The target is a bacterial sulfurtransferase of the TusA family. The site on it spans a helix, a neighbouring strand and nearby loops, and the binder is a nanobody.

Target sequence: MESVEIKARGIDNGKFPIVLTKRIVEILREPEMSIEVKAGQITEDVCLLLDSIGYVVTAKKPMDGWMMLKAVKAKRQ

Starting nanobody: DVQLVESGGGLVQAGGSLGLSCAASGTIDIVIMAGWYRQAPGKQREMVATSLIGEPPYYADSAKGRFTISRDNAKNTVYLQMNSLKPEDTAVYYCNYFILTPKKSVDEYWGQGTQVTVSS

All structures and binding effects here are computed, not measured, and may be mistaken. Numbering runs sequentially along each chain, with no antibody scheme.

At the start, the nanobody's CDR1 and CDR2 loops cover Phe16, Val19 and Arg23 on the target helix, while CDR3 reaches Glu5 and Lys7 on the target strand. Each trial alters the best design so far, called the template, and is compared with it.

Trial 1 is G54Q+K104L. Binder Gly54 only grazes target Arg23, while Lys104 forms a salt bridge with target Glu30 and a backbone hydrogen bond with Glu5. Predicted affinity decreases. No reliable pose emerges, but leucine cannot make that salt bridge, which may contribute.

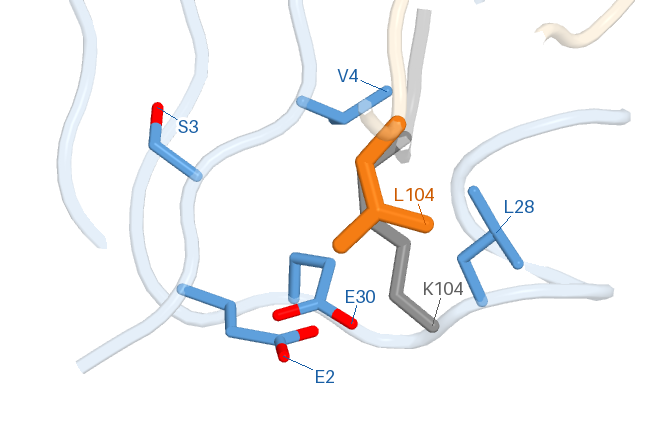
K104L near target Val4, Leu28 and Glu30, with the old side chain gray, the new one orange and target residues blue. Only one of the repeated predictions is pictured each time, with dashes for its possible hydrogen bonds; the discussion ignores those that don't recur across predictions.

Trial 2, E55Y+V106E, replaces Glu55, which pairs with target Arg23, and Val106, which rests on target Ile24 and bonds to the Glu5 backbone. The modelled interaction gets weaker, and the binder's placement is uncertain. Removing a charge pair and putting a carboxylate beside a hydrophobic patch could both be costly.

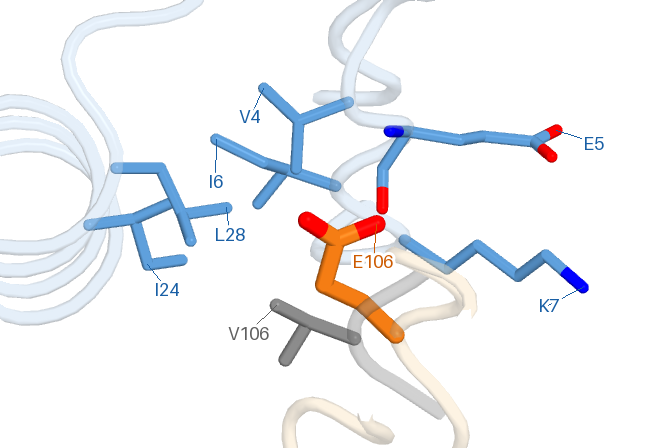
V106E, overlaid on the template's pose, near target Glu5, Ile6 and Ile24.

Trial 3 makes S105V+D107E in CDR3. Ser105 brushes target Glu5 and Lys7, and Asp107 has a salt bridge to that lysine. Predicted affinity increases sharply, and both substitutions enter the template. Val105 now lies against Glu5 and Lys7, while Glu107 keeps the bridge and adds packing on Lys7. Valine's preference for strand geometry and glutamate's longer reach may both help.

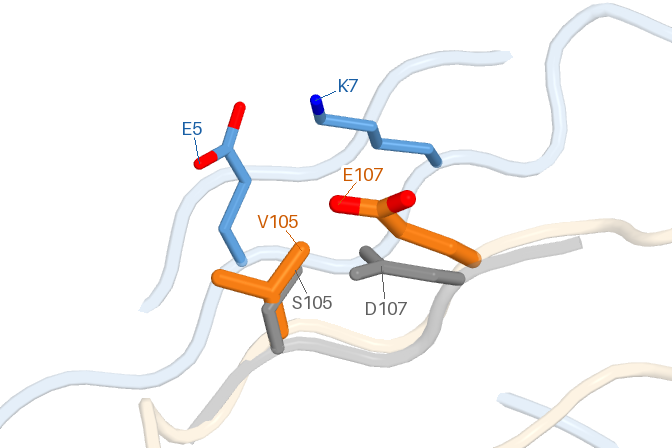
S105V+D107E beside target Glu5 and Lys7.

In trial 4, L52Q+V106H, the outgoing Leu52 touches target Val19, and Val106 touches target Ile6 and Ile24. The modelled interaction gets much weaker. The binder shifts, with Gln52 hydrogen bonding to target Asn13, His106 meeting target Leu28, and Ile53 losing its backbone bond to target Arg23. Polar side chains probably suit these hydrophobic spots poorly.

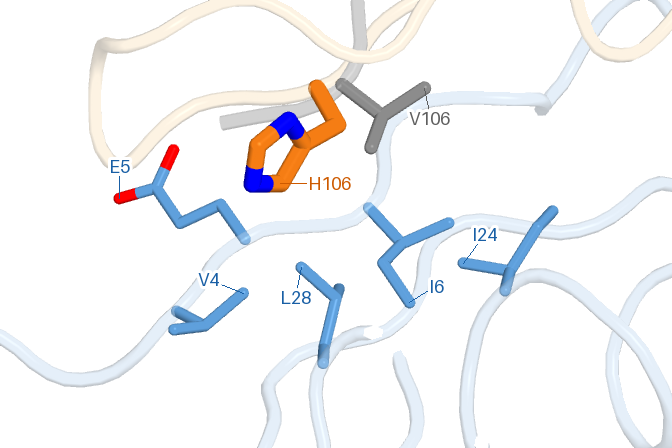
V106H among target Ile6, Ile24 and Leu28.

Trial 5 puts G54Y+E55L into CDR2. The Gly54 backbone now hydrogen bonds to target Arg23, and Glu55 pairs with that arginine and touches Val19. There is a large decrease in predicted affinity. Tyr54 leans on Arg23, but Leu55 finds no lasting partner, suggesting that packing is a poor replacement for polar bonds to the arginine.

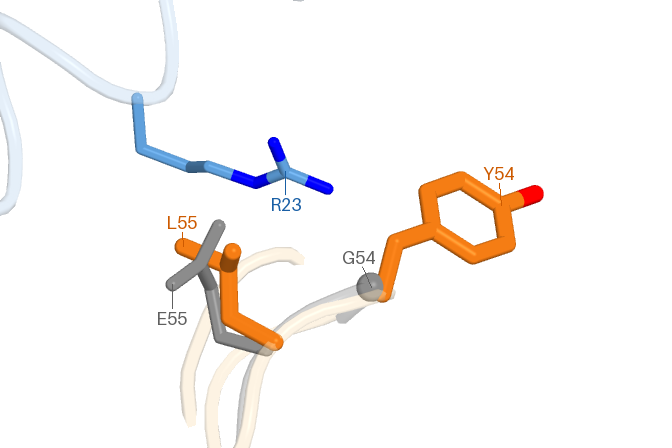
G54Y+E55L at target Arg23, with the old binder overlaid on the new pose.

Trial 6 is I32L+F98Y. Ile32 in CDR1 sits against target Leu20 and Ile24, and Phe98 in CDR3 against target Ala8 and Ile11. The modelled interaction gets stronger, so this becomes the template. Leu32 keeps both partners and Tyr98 keeps Ile11, while binder Leu52 and Leu100 pick up target Phe16 and Ile24, respectively. The pair may let the hydrophobic surfaces settle together more closely.

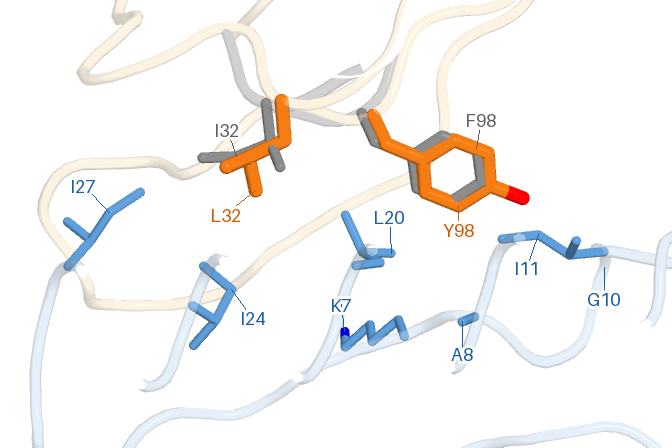
I32L+F98Y with target Ala8, Ile11, Leu20 and Ile24.

Trial 7, G54D+L100I, changes the glycine bonded to target Arg23 and the leucine lying on target Ile24 and Leu28. Predicted affinity decreases steeply, with no dependable pose to inspect. Position 54 may need glycine's backbone freedom, or isoleucine's earlier branch may fit badly at 100.

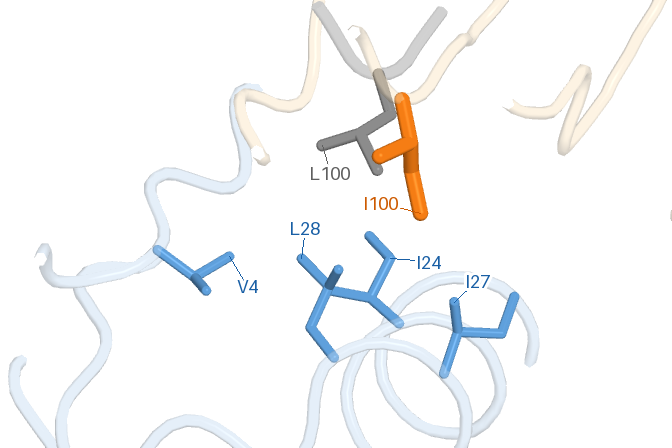
L100I beside target Ile24, Ile27 and Leu28.

Trial 8 brings L52F+E55D. Leu52 contacts target Phe16 and Val19, and Glu55 contacts target Val19 and Arg23. The result is a weaker modelled interaction. Phe52 adds target Leu20, while Asp55 keeps the salt bridge but leaves Val19. These contacts do not clearly explain the loss, though the ring may be too bulky.

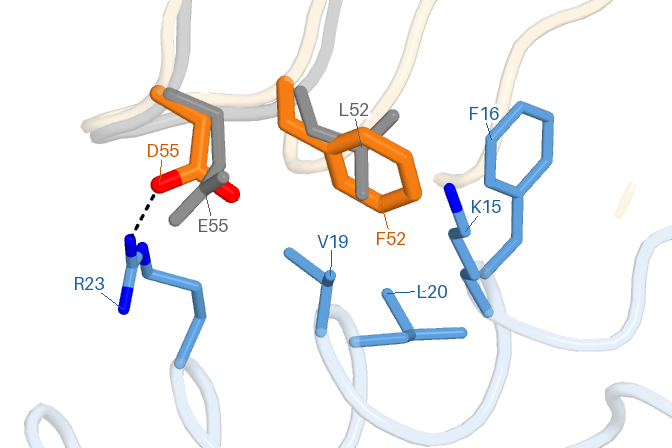
L52F+E55D facing target Phe16, Val19, Leu20 and Arg23.

Trial 9 is I53P+Y58F. Ile53 holds target Arg23 through packing and a backbone hydrogen bond, while Tyr58 bonds to target Lys15 and rests on it and Phe16. Predicted affinity is about the same, and the template stays. Pro53 touches Val19 and Arg23, and Phe58 retains Phe16. Both hydrogen bonds disappear, as does that of binder Gly54, so they are perhaps dispensable or offset by new packing.

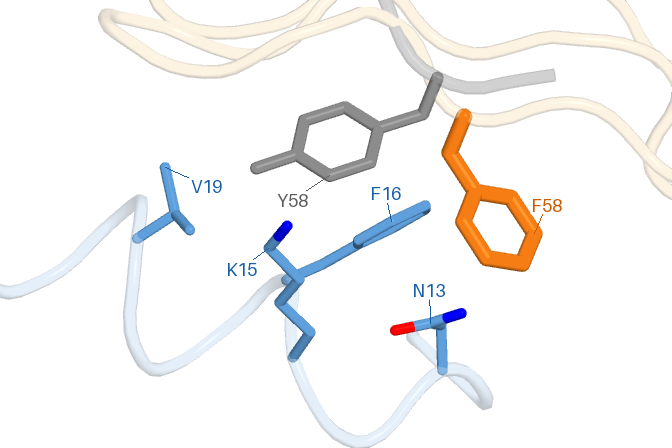
Y58F near target Lys15 and Phe16.

Trial 10, Y58K+Y98L, exchanges two tyrosines, the first on target Lys15 and Phe16 and the second on target Ile11. The modelled interaction becomes far weaker, and the complex cannot be placed with confidence. Lost aromatic surface is a plausible cause, as is a positive charge near Lys15.

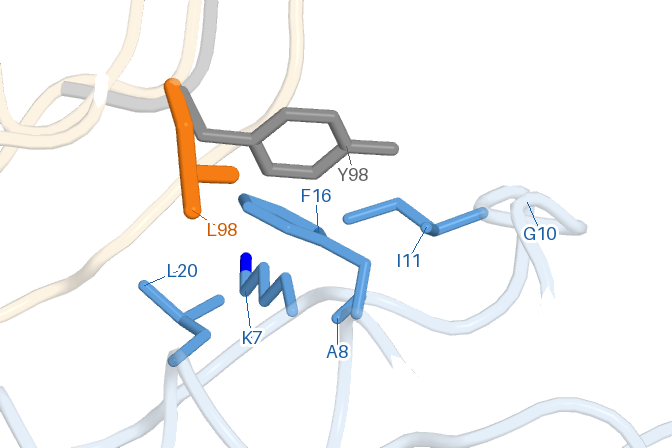
Y98L with target Ile11, Phe16 and Leu20.

Trial 11 makes K104H+V106W. Lys104 has salt bridges to target Glu2 and Glu30, and Val106 fits against target Ile6 and Ile24. Predicted affinity decreases greatly. The backbone bonds to the target strand survive and Trp106 touches the same isoleucines, but His104 makes neither salt bridge. The missing charge, crowding by tryptophan, or both could be responsible.

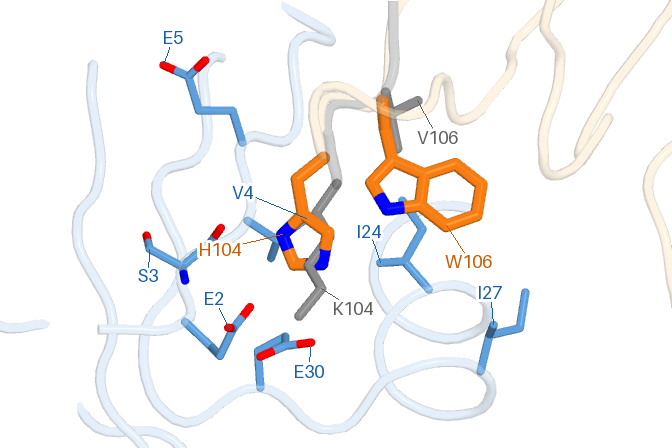
K104H+V106W near target Glu2, Glu5, Ile24 and Glu30.

In trial 12, G54R+Y98L, the residues replaced are the glycine bonded to target Arg23 and the tyrosine on target Ile11. The modelled interaction weakens. In a shifted pose, Leu98 meets target Phe16 instead, and Arg54 sits close to Arg23, where the like charges probably repel.

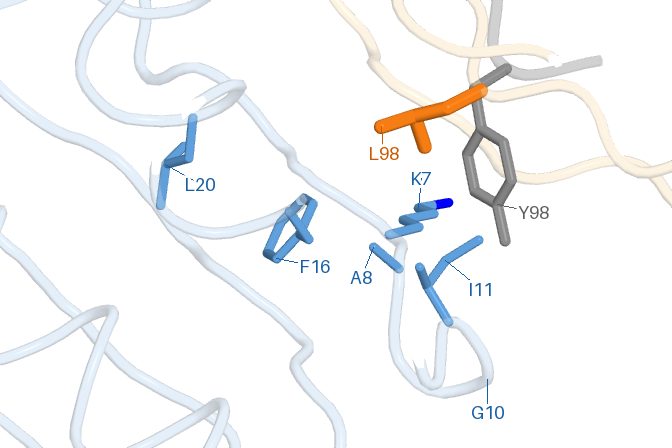
Y98L amid target Ala8, Ile11 and Phe16.

Trial 13 combines E55Y+Y98I, at the glutamate paired with target Arg23 and the tyrosine touching target Ile11. Predicted affinity decreases by a wide margin. Tyr55 lies on the arginine without balancing its charge, Ile98 moves to target Phe16 and Leu20, and binder Met33 also loses Ile11. Giving up the salt bridge and uncovering Ile11 may each matter.

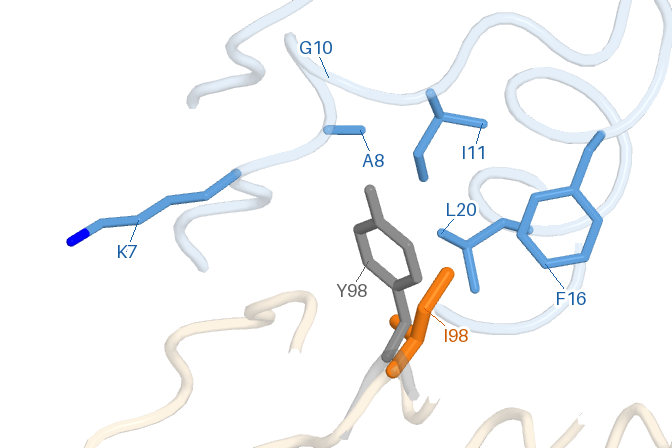
Y98I with target Ile11, Phe16 and Leu20.

Trial 14 is L52F+V105M. Leu52 rests on target Phe16 and Val19, and Val105 on target Glu5 and Lys7. A much weaker modelled interaction follows. Phe52 again reaches target Leu20, but Met105 loses Lys7 and binder Leu100 leaves target Ile24. Larger side chains may disturb the fit even while adding a contact.

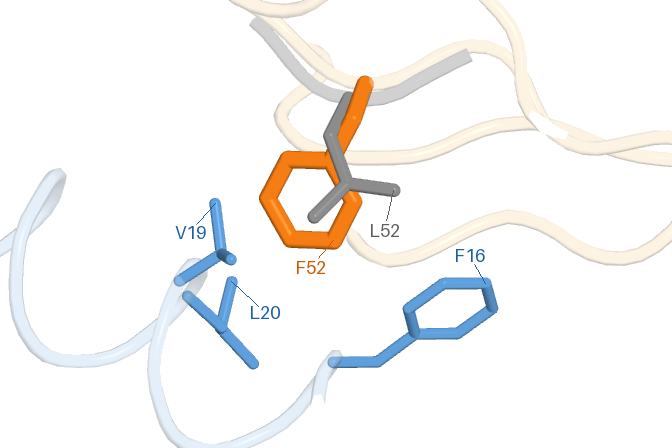
L52F against target Phe16, Val19 and Leu20.

Trial 15, Y58Q+Y98E, returns to the tyrosines that cover target Lys15, Phe16 and Ile11. Predicted affinity decreases sharply. Without a trustworthy pose the cause is open, but glutamine and glutamate seem poor stand-ins for rings on a largely hydrophobic surface.

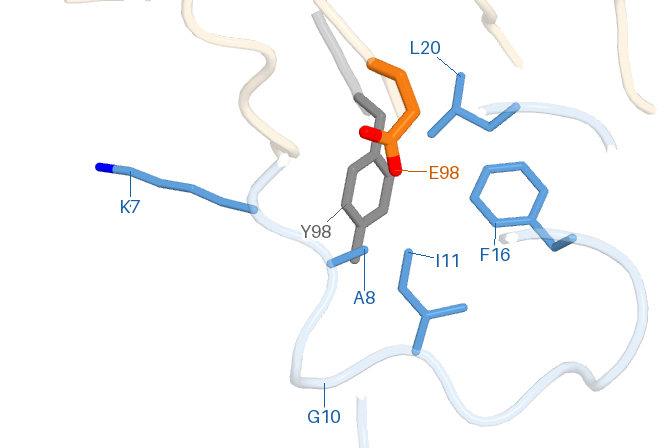
Y98E near target Lys7, Ile11 and Leu20.

Trial 16 introduces I53Q+V105Y, where Ile53 meets target Arg23 and Val105 spans target Glu5 and Lys7. The modelled interaction gets far weaker, and no clear pose results. Tyrosine may be too large beside the strand, though its effect cannot be separated from the glutamine's.

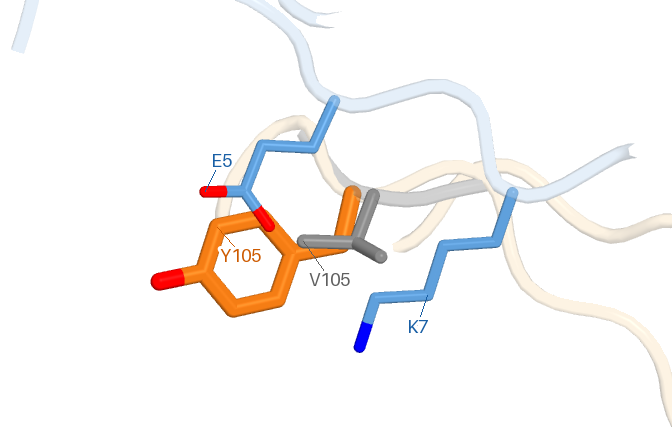
V105Y beside target Glu5 and Lys7.

Trial 17 is T50M+E108Q. Thr50 touches target Phe16, while Glu108 just skims target Lys7 and Gly10. Predicted affinity is essentially unchanged, and neither substitution is kept. Met50 still touches Phe16 and Gln108 stays peripheral, so both positions appear to have some latitude.

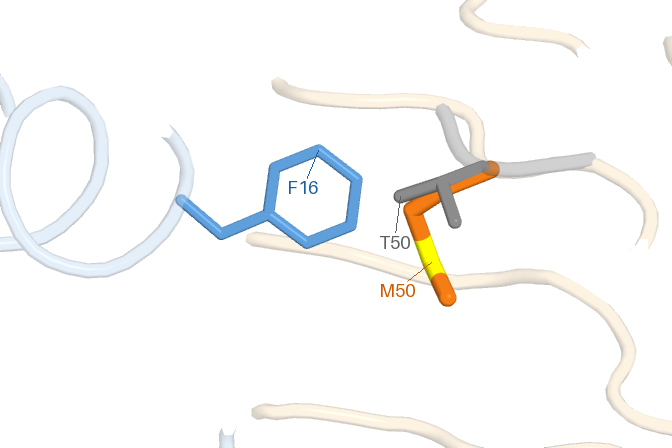
T50M next to target Phe16.

Trial 18, E55Y+V105R, replaces the acidic partner of target Arg23 and the valine on target Glu5 and Lys7. The modelled interaction weakens greatly, leaving the pose unresolved. Tyrosine cannot supply the salt bridge, and arginine may be too long or be repelled by Lys7.

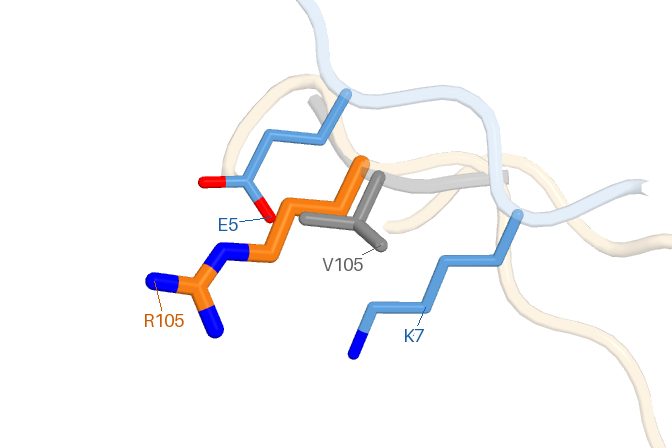
V105R beside target Glu5 and Lys7.

Trial 19 makes E55D+V106A. Glu55 contacts target Val19 and Arg23, while Val106 touches target Ile6 and Ile24 and bonds to the backbone of Glu5 and Lys7. Predicted affinity increases, and the template takes both substitutions. Both residues shed their packing, but Asp55 keeps the salt bridge and Ala106 the backbone bonds. Binder Tyr98 gains a hydrogen bond to the target Lys7 backbone, and binder Met33 and Leu52 reach target Leu20, though some other packing is lost. The smaller residues may let the binder seat itself more comfortably.

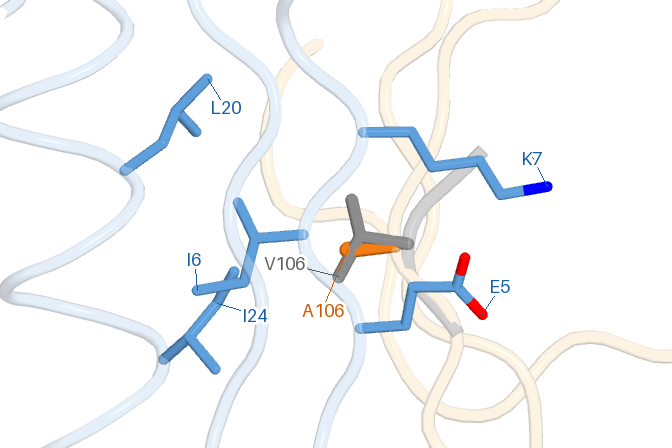
V106A with target Glu5, Ile6, Lys7 and Ile24.

That design is the best overall. It carries I32L+E55D+F98Y+S105V+V106A+D107E, its interface is confidently modelled, and its predicted affinity is far above that of the starting nanobody.

Final nanobody: DVQLVESGGGLVQAGGSLGLSCAASGTIDIVLMAGWYRQAPGKQREMVATSLIGDPPYYADSAKGRFTISRDNAKNTVYLQMNSLKPEDTAVYYCNYYILTPKKVAEEYWGQGTQVTVSS

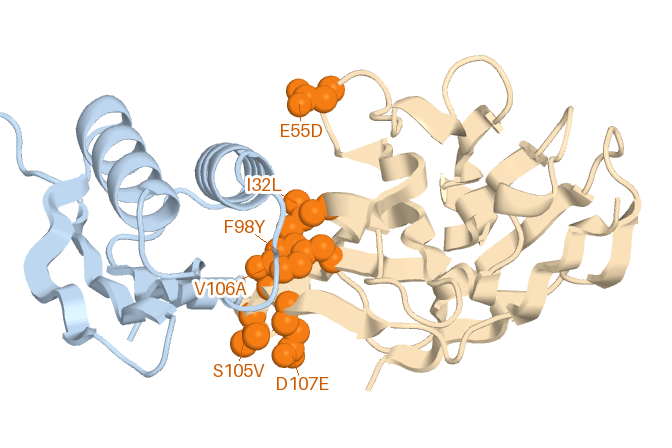
The final complex, with the target pale blue, the binder pale orange and side chains that differ from the start as orange spheres.

Because the substitutions came in pairs, preferences at single positions are inferences. Along the target strand, the predictions favor a CDR3 that pairs backbone to backbone with Glu5 and Lys7 through binder positions 104 and 106. They favor lysine at 104 for target Glu30, compact valine at 105 and glutamate at 107 against target Lys7, and a small nonpolar residue at 106.

Over the target's helix and loops, they favor hydrophobic cover from binder Leu32, Met33, Leu52 and Leu100, an aromatic ring at 58 for target Phe16, and tyrosine at 98 for target Ile11. Target Arg23 is best met by an acid at 55, with glycine kept at 54. The changes to avoid, on these predictions, are extra bulk at 52, 105 or 106, loss of the rings at 58 and 98, polar side chains on the hydrophobic patches, and removal of the charges at 55 and 104.